# Substitutions in a minibinder against a SLAP domain-containing protein

A tryptophan, with its broad ring and its hydrogen-bond-donating nitrogen, marked one side of the site studied on a SLAP domain-containing protein from Bacillaceae. It lay in a helical stretch, and neighbouring strands and loops completed the surface offered to an 80-residue minibinder. All structures and binding effects described here were computed, and none was measured.

Target sequence: MQQLRFEDAWERTLADEDRAEIIRLFSEYTGSGERFIPVRIAVNHQGDLLVTVIVQNTSTGFSEFKNKQLVYEEAEELVAKHIFSIDQLHLPPETSMPWTLIFPPRTIQKNPQLNGLLRELKG

Starting binder sequence: MKKRKKKILDIEPLGFDEEKKEYIAKALFSNEESEKFARIDLDGKLISVGESEDEDEEEEYEDFSEQMVAVIDMKLQRIQ

A model of the two together, with the target as the first chain:
């Protein structure tokens, strides 16, 4: 059975409203097989693009999150691309966890409208 | 033997100082009975902690992780 877990930093800082939203989205996507469940998109004070998702390992084995090239697209157009290696996202079997993927300004190729989707790009 | 750093137990973001590029927040730390004012840079480094926004105490406090800063920013954008 798929389980939702929060990393320590999230447990200590997450507002009740955001926690409830994440729990609801996780439940809504139960059984969907989505790699990234969208939660929120924002730009911070440095101009970083913050893409908050629930990362899912729906398999029966451990997953690695190393050298993953992720793209953030709006209307199927590339907005940002970056390579991530995140030890905390080496997830146990059947485990989901929220995470904010941070795209530095240099990786942003278009002005974001904050309505796009995250996906993994192979190769 | 060094004292263990005081851990962040809860945080209430108050704002962002545009001149200094620092987040301002009230934080509750382990083994403290009251909230403190914290200033955190964009990378999560703790700049100051005190009983007011412009105090800096000598105690050792843990730095904010990249994910903590992201969550703080998300909270600030909600209330703005």
């Amino acid at each position: 059975m798929q389980q939702l877990r929060f990393e320590d930093a999230w447990e200590r800082t997450l507002a009740d409203e955001d926690r409830a939203e994440i729990i609801r989205l996780f439940s809504e996507y139960t059984g969907s097989g989505e790699r990234f469940i969208p939660v929120r998109i924002a730009v911070n004070h440095q101009g970083d693009l913050l893409v908050t998702v629930i990362v899912q390992n729906t398999s029966t084995g451990f997953s690695e999150f190393k050298n993953k090239q992720l793209v953030y697209e709006e209307a199927e157009e590339l907005v940002a691309k970056h390579i991530f290696s995140i030890d905390q996202l080496h997830l146990p079997p059947e485990t989901s966890m929220p995470w904010t993927l941070i795209f530095p300004p240099r990786t942003i190729q278009k002005n974001p409208q904050l309505n796009g989707l995250l996906r993994e790009l192979k190769g | 033997m060094k004292k263990r750093k005081k851990k962040i137990l809860d945080i209430e973001p108050l704002g962002f100082d545009e001149e200094k590029k620092e987040y301002i927040a009230k934080a509750l730390f382990s083994n403290e009975e009251s909230e403190k004012f914290a200033r955190i840079d964009l990378d999560g480094k703790l700049i100051s902690v005190g009983e007011s926004e412009d105090e800096d105490e000598e105690e050792e406090y843990e730095d904010f992780s990249e994910q903590m800063v992201a969550v703080i920013d998300m909270k600030l954008q909600r209330i703005q």

That tryptophan was the target's W10. In the starting model, the binder's helix ran across W10 and T13 and also reached target strand residues, including R40, N44, L50 and T100. Binder strands and loops met the target's R12, T13, H45 and Q46. Each design introduced substitutions into the running best, initially the starting binder, and was compared with it.

## K7S+Q67L

The K7S+Q67L design was predicted to bind less strongly than the running best. No reliable binding arrangement emerged. The binder's loop residue K7 had only grazed target R12, whereas its helix residue Q67 had touched target W99 and T100 and hydrogen-bonded to W10 and the T100 backbone. Leucine cannot form those bonds, making Q67L the likelier cause.

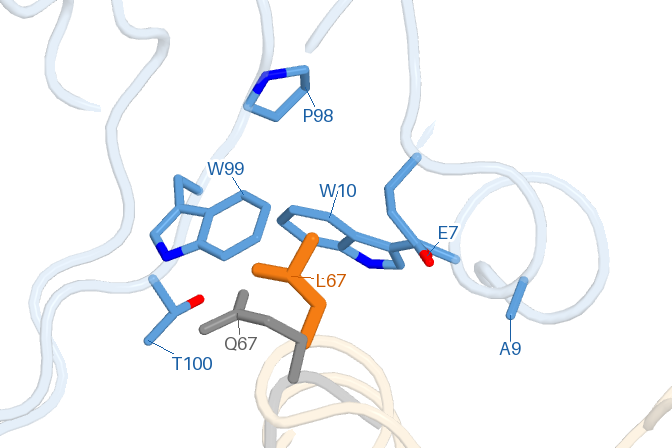
Q67L near target W10, W99 and T100, with the old side chain gray, the new one orange and target residues blue. Throughout, dashed lines are the polar contacts of just the one model drawn; the discussion ignores those that don't recur across predictions.

## V71H+K75Q

When V71H+K75Q was introduced, the predicted verdict was improved binding. In the binder's helix, V71 had rested against target W10, T13 and L14. Histidine stayed against W10 and L14 and added a hydrogen bond to T13, suggesting that this spot suited a ring with polar atoms. Q75 kept the lysine's contact with target A15 but lacked its bond to the T13 backbone, and binder D73 left target L50. Both substitutions were carried forward.

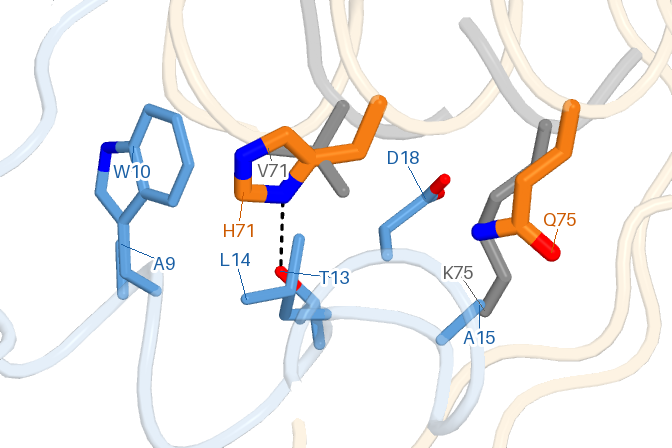
V71H+K75Q beside target W10, T13, L14 and A15.

## Y23N+A70K

In terms of predicted binding, Y23N+A70K was a large step backward, and the binder could not be placed with confidence. Its strand residue Y23 had lain against target H45, and its helix residue A70 against target T100. Removing an aromatic ring or crowding a long, charged lysine into an alanine's space could each have been responsible.

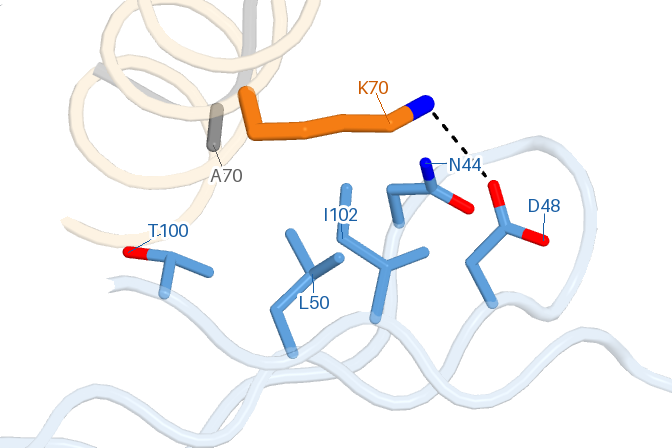
A70K near target L50, T100 and I102.

## E62A+E66Y

Binding was predicted to be weaker for E62A+E66Y than for the running best, with no dependable model of the complex. Alanine removed the charge that had allowed a salt bridge between binder loop residue E62 and target R12. Tyrosine put a bulky ring where helix residue E66 had met target I102. Their effects could not be separated.

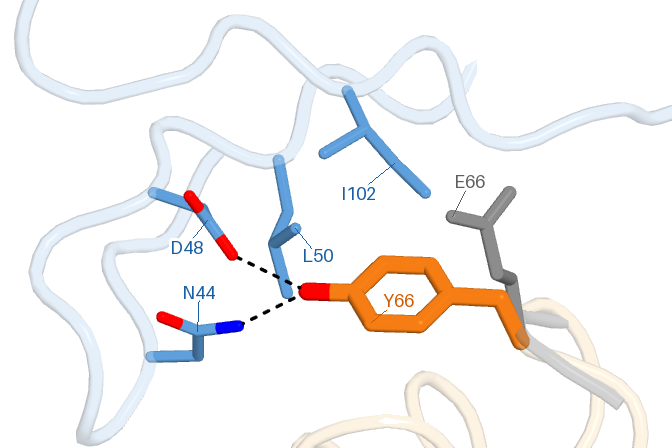
E66Y near target L50 and I102.

## E57D+M68Q

With E57D+M68Q introduced, the prediction was a large improvement in binding. Binder loop position 57 had no lasting target contact as either residue. In the helix, M68 had touched target A9 and T13, while glutamine kept the T13 contact and hydrogen-bonded to the A9 backbone.

Binder H71 also gained bonds to the backbone of target W10 and T13, and binder I8 met T13, although the bridge from E62 to target R12 disappeared. A plausible inference was that the new amide seated the binder's helix better against the target's main chain. Both substitutions entered the running best.

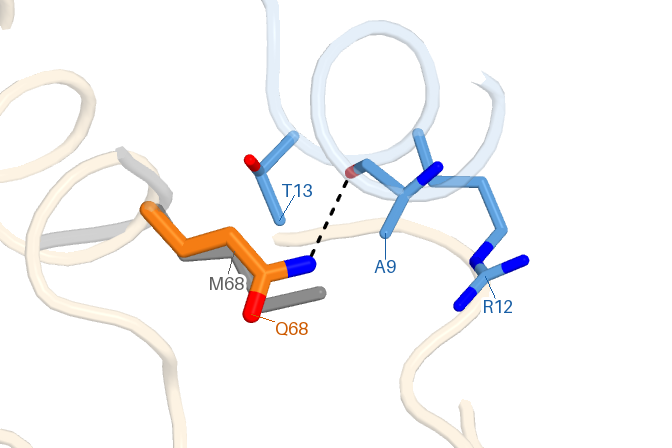
M68Q beside target A9, R12 and T13.

## F64Y+E66Q

For predicted binding, F64Y+E66Q was a major setback. The binder's loop residue F64 had brushed target T13, but tyrosine made no consistent contact. Q66 hardly reached target I102, and binder I8 lost T13. These modest contact changes did not readily explain so large a decline.

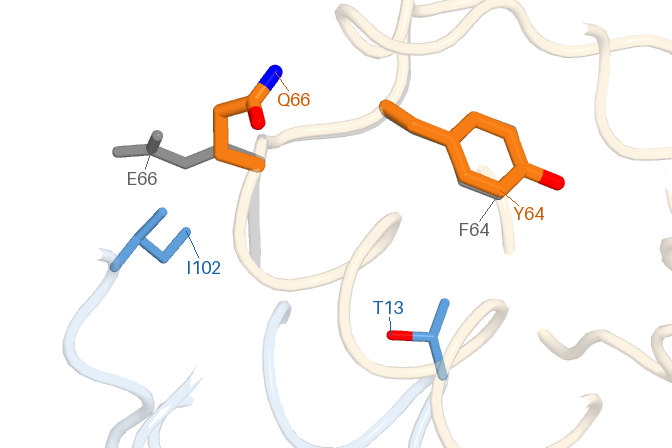
F64Y+E66Q with target T13 and I102.

## L42I+D43E

The L42I+D43E design was expected to bind far less strongly than the running best. In this binder loop, isoleucine still touched target Q46 but lost the main-chain hydrogen bond that L42 had made to it. E43 lost even the aspartate's faint contact with Q46. Binder H71 also gave up its bonds to the target backbone, so seemingly conservative substitutions may have shifted the whole binder.

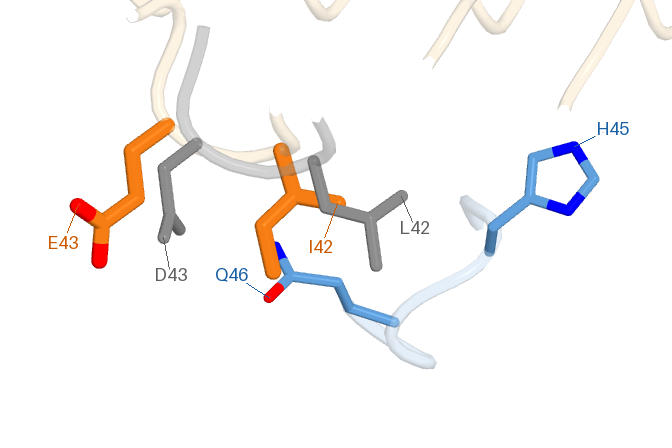
L42I+D43E beside target H45 and Q46.

## L42F+Q68L

Introducing L42F+Q68L impaired predicted binding. The binder's F42 spread across target N44, H45 and Q46, but without the main-chain bond to Q46. L68 touched target T13 yet could not hydrogen-bond to A9, and H71 lost its bonds to the target backbone. New links from binder E18 to target H45 and from binder E62 to target R12 evidently did not compensate.

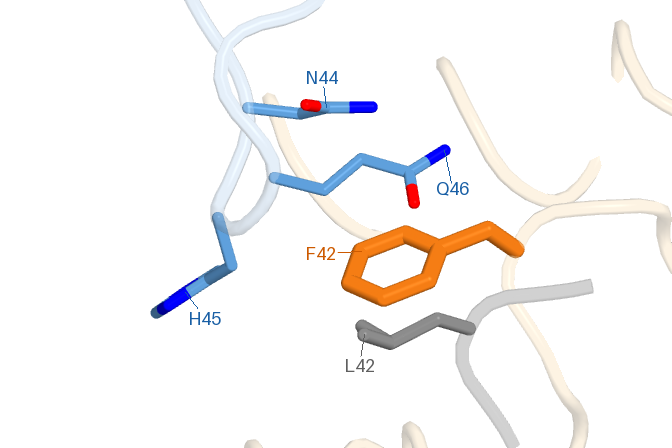
L42F against target N44, H45 and Q46.

## L9H+Q77M

In terms of modelled binding, L9H+Q77M fell far behind the running best. Histidine at binder strand position 9 made fuller contact with target R12 than leucine had. In the helix, M77 lay against target V43 and N44, giving up the glutamine's hydrogen bond to the V43 backbone. H71 again lost its bonds to the target backbone, which perhaps outweighed the added contacts.

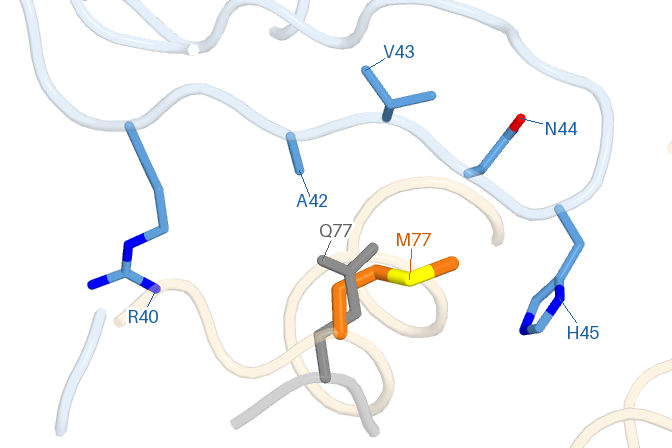
Q77M near target V43 and N44.

## L9M+D43N

The L9M+D43N design was predicted to bind about as strongly as the running best. The binder's M9 leaned more fully on target R12, while N43, like the aspartate, only skimmed target Q46. Neither the extra contact nor the loss of charge appeared to matter much, and neither substitution was kept.

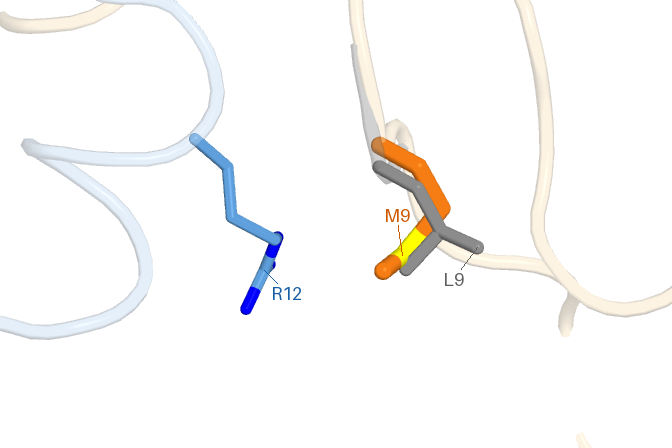
L9M beside target R12.

## E66D+D73N

When E66D+D73N was introduced, the computed verdict was severely impaired binding. Both positions lay in the binder's helix. The shorter D66 still touched target I102, and N73 kept target N44 while adding contact with L50 and a hydrogen bond to H45. Binder Y23 and D43 gained bonds to target H45 and Q46, respectively. However, Q68 and H71 lost their bonds to the target backbone, suggesting that one side of the site had gained at the expense of a more valuable one.

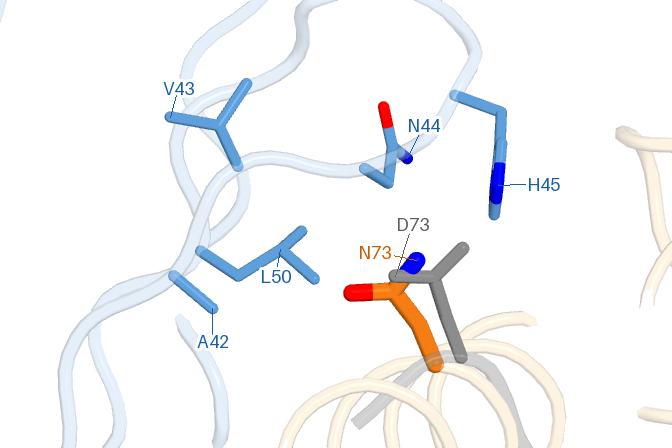
D73N near target N44, H45 and L50.

## E18I+Q68S

For predicted binding, E18I+Q68S was a long step backward. Binder loop residue E18 had scarcely touched target H45, and isoleucine found no regular partner. S68 hydrogen-bonded to target T13 instead of the A9 backbone, while H71 and Q75, which by then also bonded to the T13 backbone, lost their main-chain partners. Serine was probably too short to replace glutamine, despite being polar.

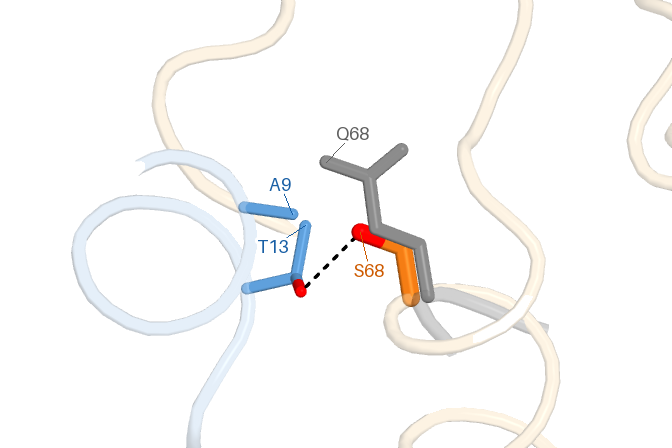
Q68S beside target A9 and T13.

## E18V+R78N

Predicted binding was much weaker for E18V+R78N than for the running best. The binder's V18 lost the marginal contact with target H45. Its helix residue R78 had formed salt bridges with target E17 and D18, despite lying near the like-charged R40, whereas the short, neutral asparagine merely brushed R40. Losing these bridges was a likely cost, accompanied by loss of the bonds from Q68 and H71 to the backbone of target A9 and W10.

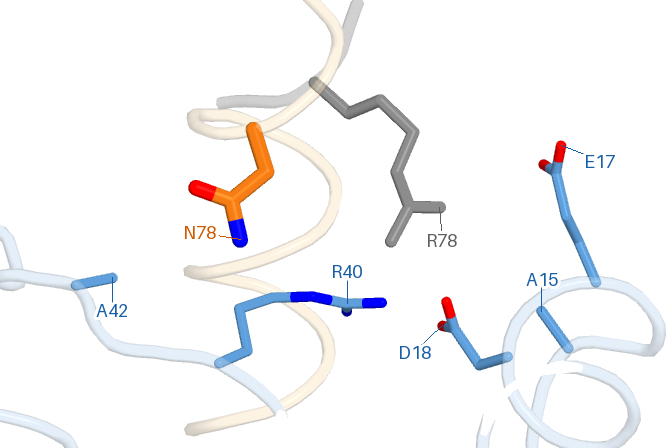
R78N near target E17, D18 and R40.

## I11V+D73F

With I11V+D73F introduced, binding was predicted to improve. Valine in the binder's strand preserved the isoleucine's contact with target T13. In the helix, D73 had touched only target N44, but phenylalanine covered V43, N44, H45 and L50, and binder L42 also reached H45. Burying this surface under a nonpolar ring probably outweighed the loss of the bond from binder Q77 to the V43 backbone. Both substitutions were carried forward.

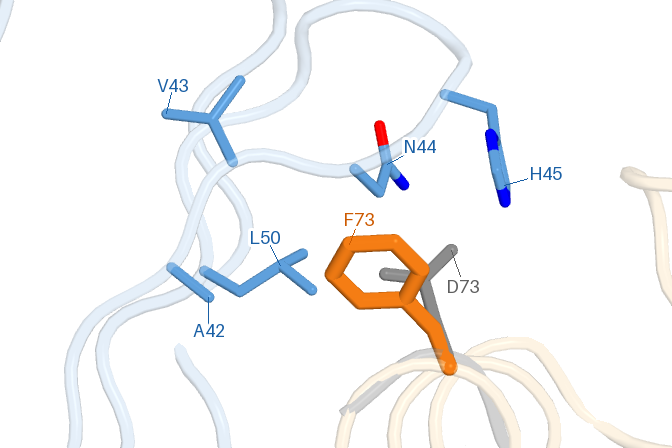
D73F against target V43, N44, H45 and L50.

## N31G+M74F

In terms of predicted binding, N31G+M74F was neither a clear gain nor a clear loss. Binder loop position 31 had no persistent target contact before or after. In the helix, F74 retained the methionine's contacts with target R40 and L50 and added A42, suggesting room for either hydrophobic side chain. The running best was unchanged.

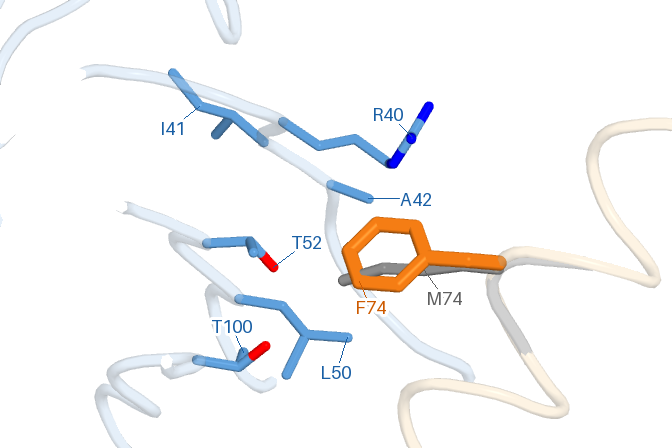
M74F near target R40, A42 and L50.

## F16Y+Q67R

The F16Y+Q67R design was predicted to bind far less strongly than the running best and yielded no trustworthy complex. Tyrosine added a hydroxyl to the binder strand residue facing target H45. Arginine was the more drastic change, placing a longer, charged side chain where Q67 had fitted among target W10, W99 and T100. Hydrogen-bonding ability alone was perhaps insufficient there.

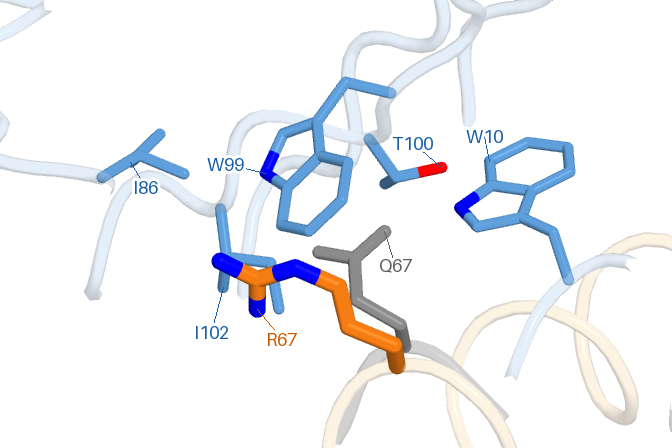
Q67R near target W10, W99 and T100.

## H71R+F73D

Introducing H71R+F73D sharply impaired predicted binding. The binder's R71 reproduced the histidine's contacts with target W10, T13 and L14, including the hydrogen bonds. The restored D73 touched target N44 and bonded to the H45 backbone but abandoned V43 and L50. Binder Q75 also lost target T13 and A15. Removal of the phenyl ring was the most visible explanation, although a cost from arginine could not be excluded.

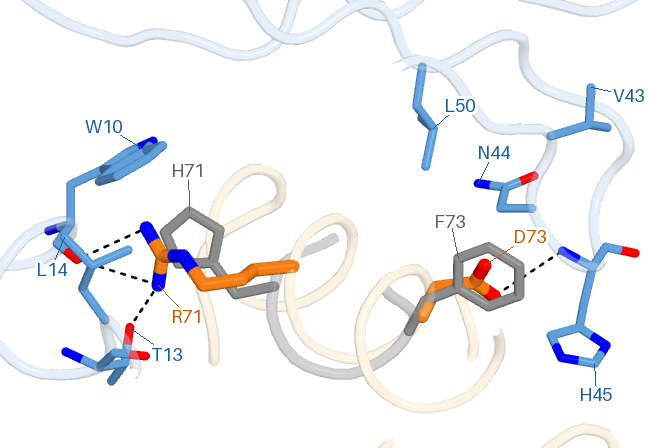
H71R+F73D with target W10, T13, L14, N44, H45 and L50.

## K7R+L9V

For predicted binding, K7R+L9V was roughly level with the running best and was not retained. The binder's R7 brought its positive charge close to target R12, while V9 grazed R12 as leucine had. This edge of the interface seemed tolerant of both changes.

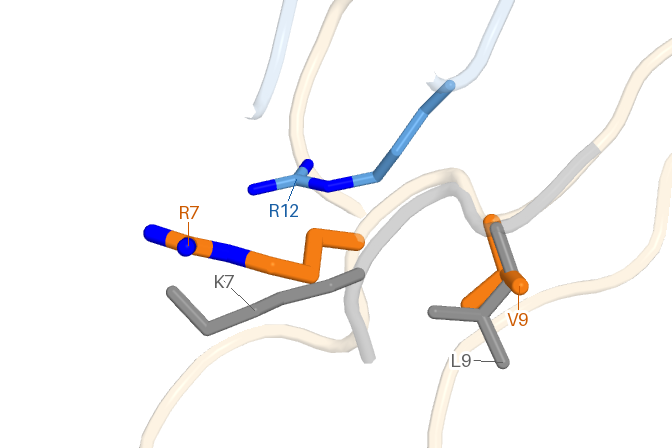
K7R+L9V beside target R12.

## Q67K+A70L

Binding was expected to be far weaker for Q67K+A70L than for the running best, and no arrangement was modelled with confidence. Lysine removed the binder amide that had bonded to target W10 and the T100 backbone. Leucine added bulk where A70 had lightly touched target L50. Every replacement at either position had accompanied an uncertain complex, but none had been tested alone.

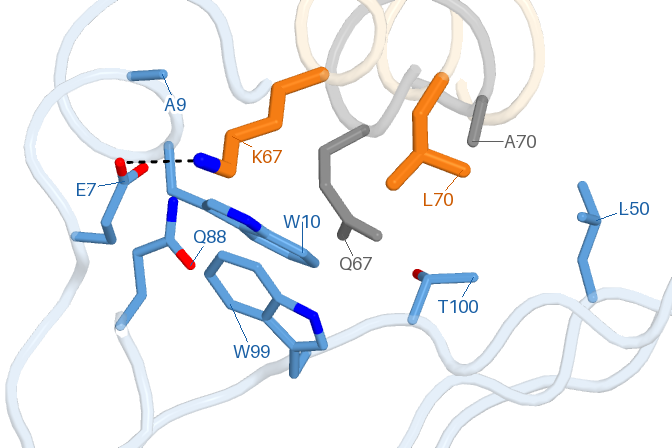
Q67K+A70L near target W10, L50, W99 and T100.

## The design carrying I11V+E57D+M68Q+V71H+D73F+K75Q

The best design overall was the one reached with I11V+D73F. It was predicted to bind far better than the starting binder, and its interface was modelled with confidence.

Final binder sequence: MKKRKKKILDVEPLGFDEEKKEYIAKALFSNEESEKFARIDLDGKLISVGESEDEDDEEEYEDFSEQQVAHIFMQLQRIQ

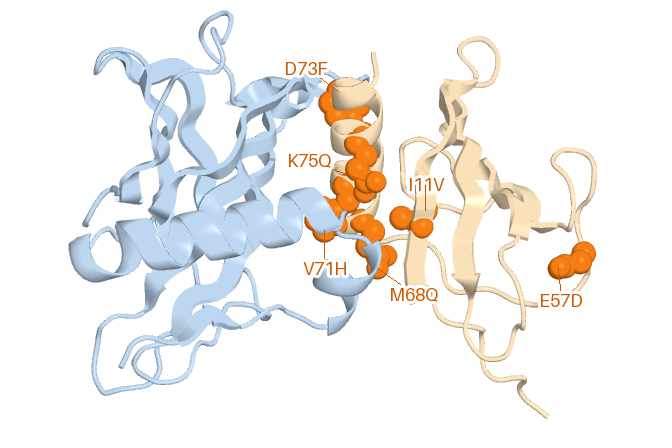
The final complex, with the target pale blue, the binder pale orange and side chains that differ from the start as orange spheres.

## What the predictions favored

Because substitutions came in pairs, the preferences of individual positions remained inferences. The binder's helix carried most of the interface, and near the target's tryptophan the predictions favored neutral, polar side chains with sufficient reach. Binder Q67 bonded to target W10 and the T100 backbone, Q68 to the A9 backbone, and H71 to the backbone of W10 and T13.

Farther along the binder's helix, the predictions favored an aromatic ring at 73 over target V43, N44, H45 and L50, methionine or phenylalanine at 74, and arginine at 78 facing target E17 and D18. They also favored retaining the binder's small A70, its E66 beside target I102, and F16, Y23 and L42 around target H45 and Q46. Binder positions 7, 9 and 31 tolerated some variation.

The changes to avoid were replacing Q67, enlarging A70, putting leucine or serine at 68, returning aspartate to 73 and removing the charge at 78. Above all, the predictions favored preserving the hydrogen bonds to the target's helical backbone, since every design modelled as losing them fared worse, whatever contacts it gained elsewhere.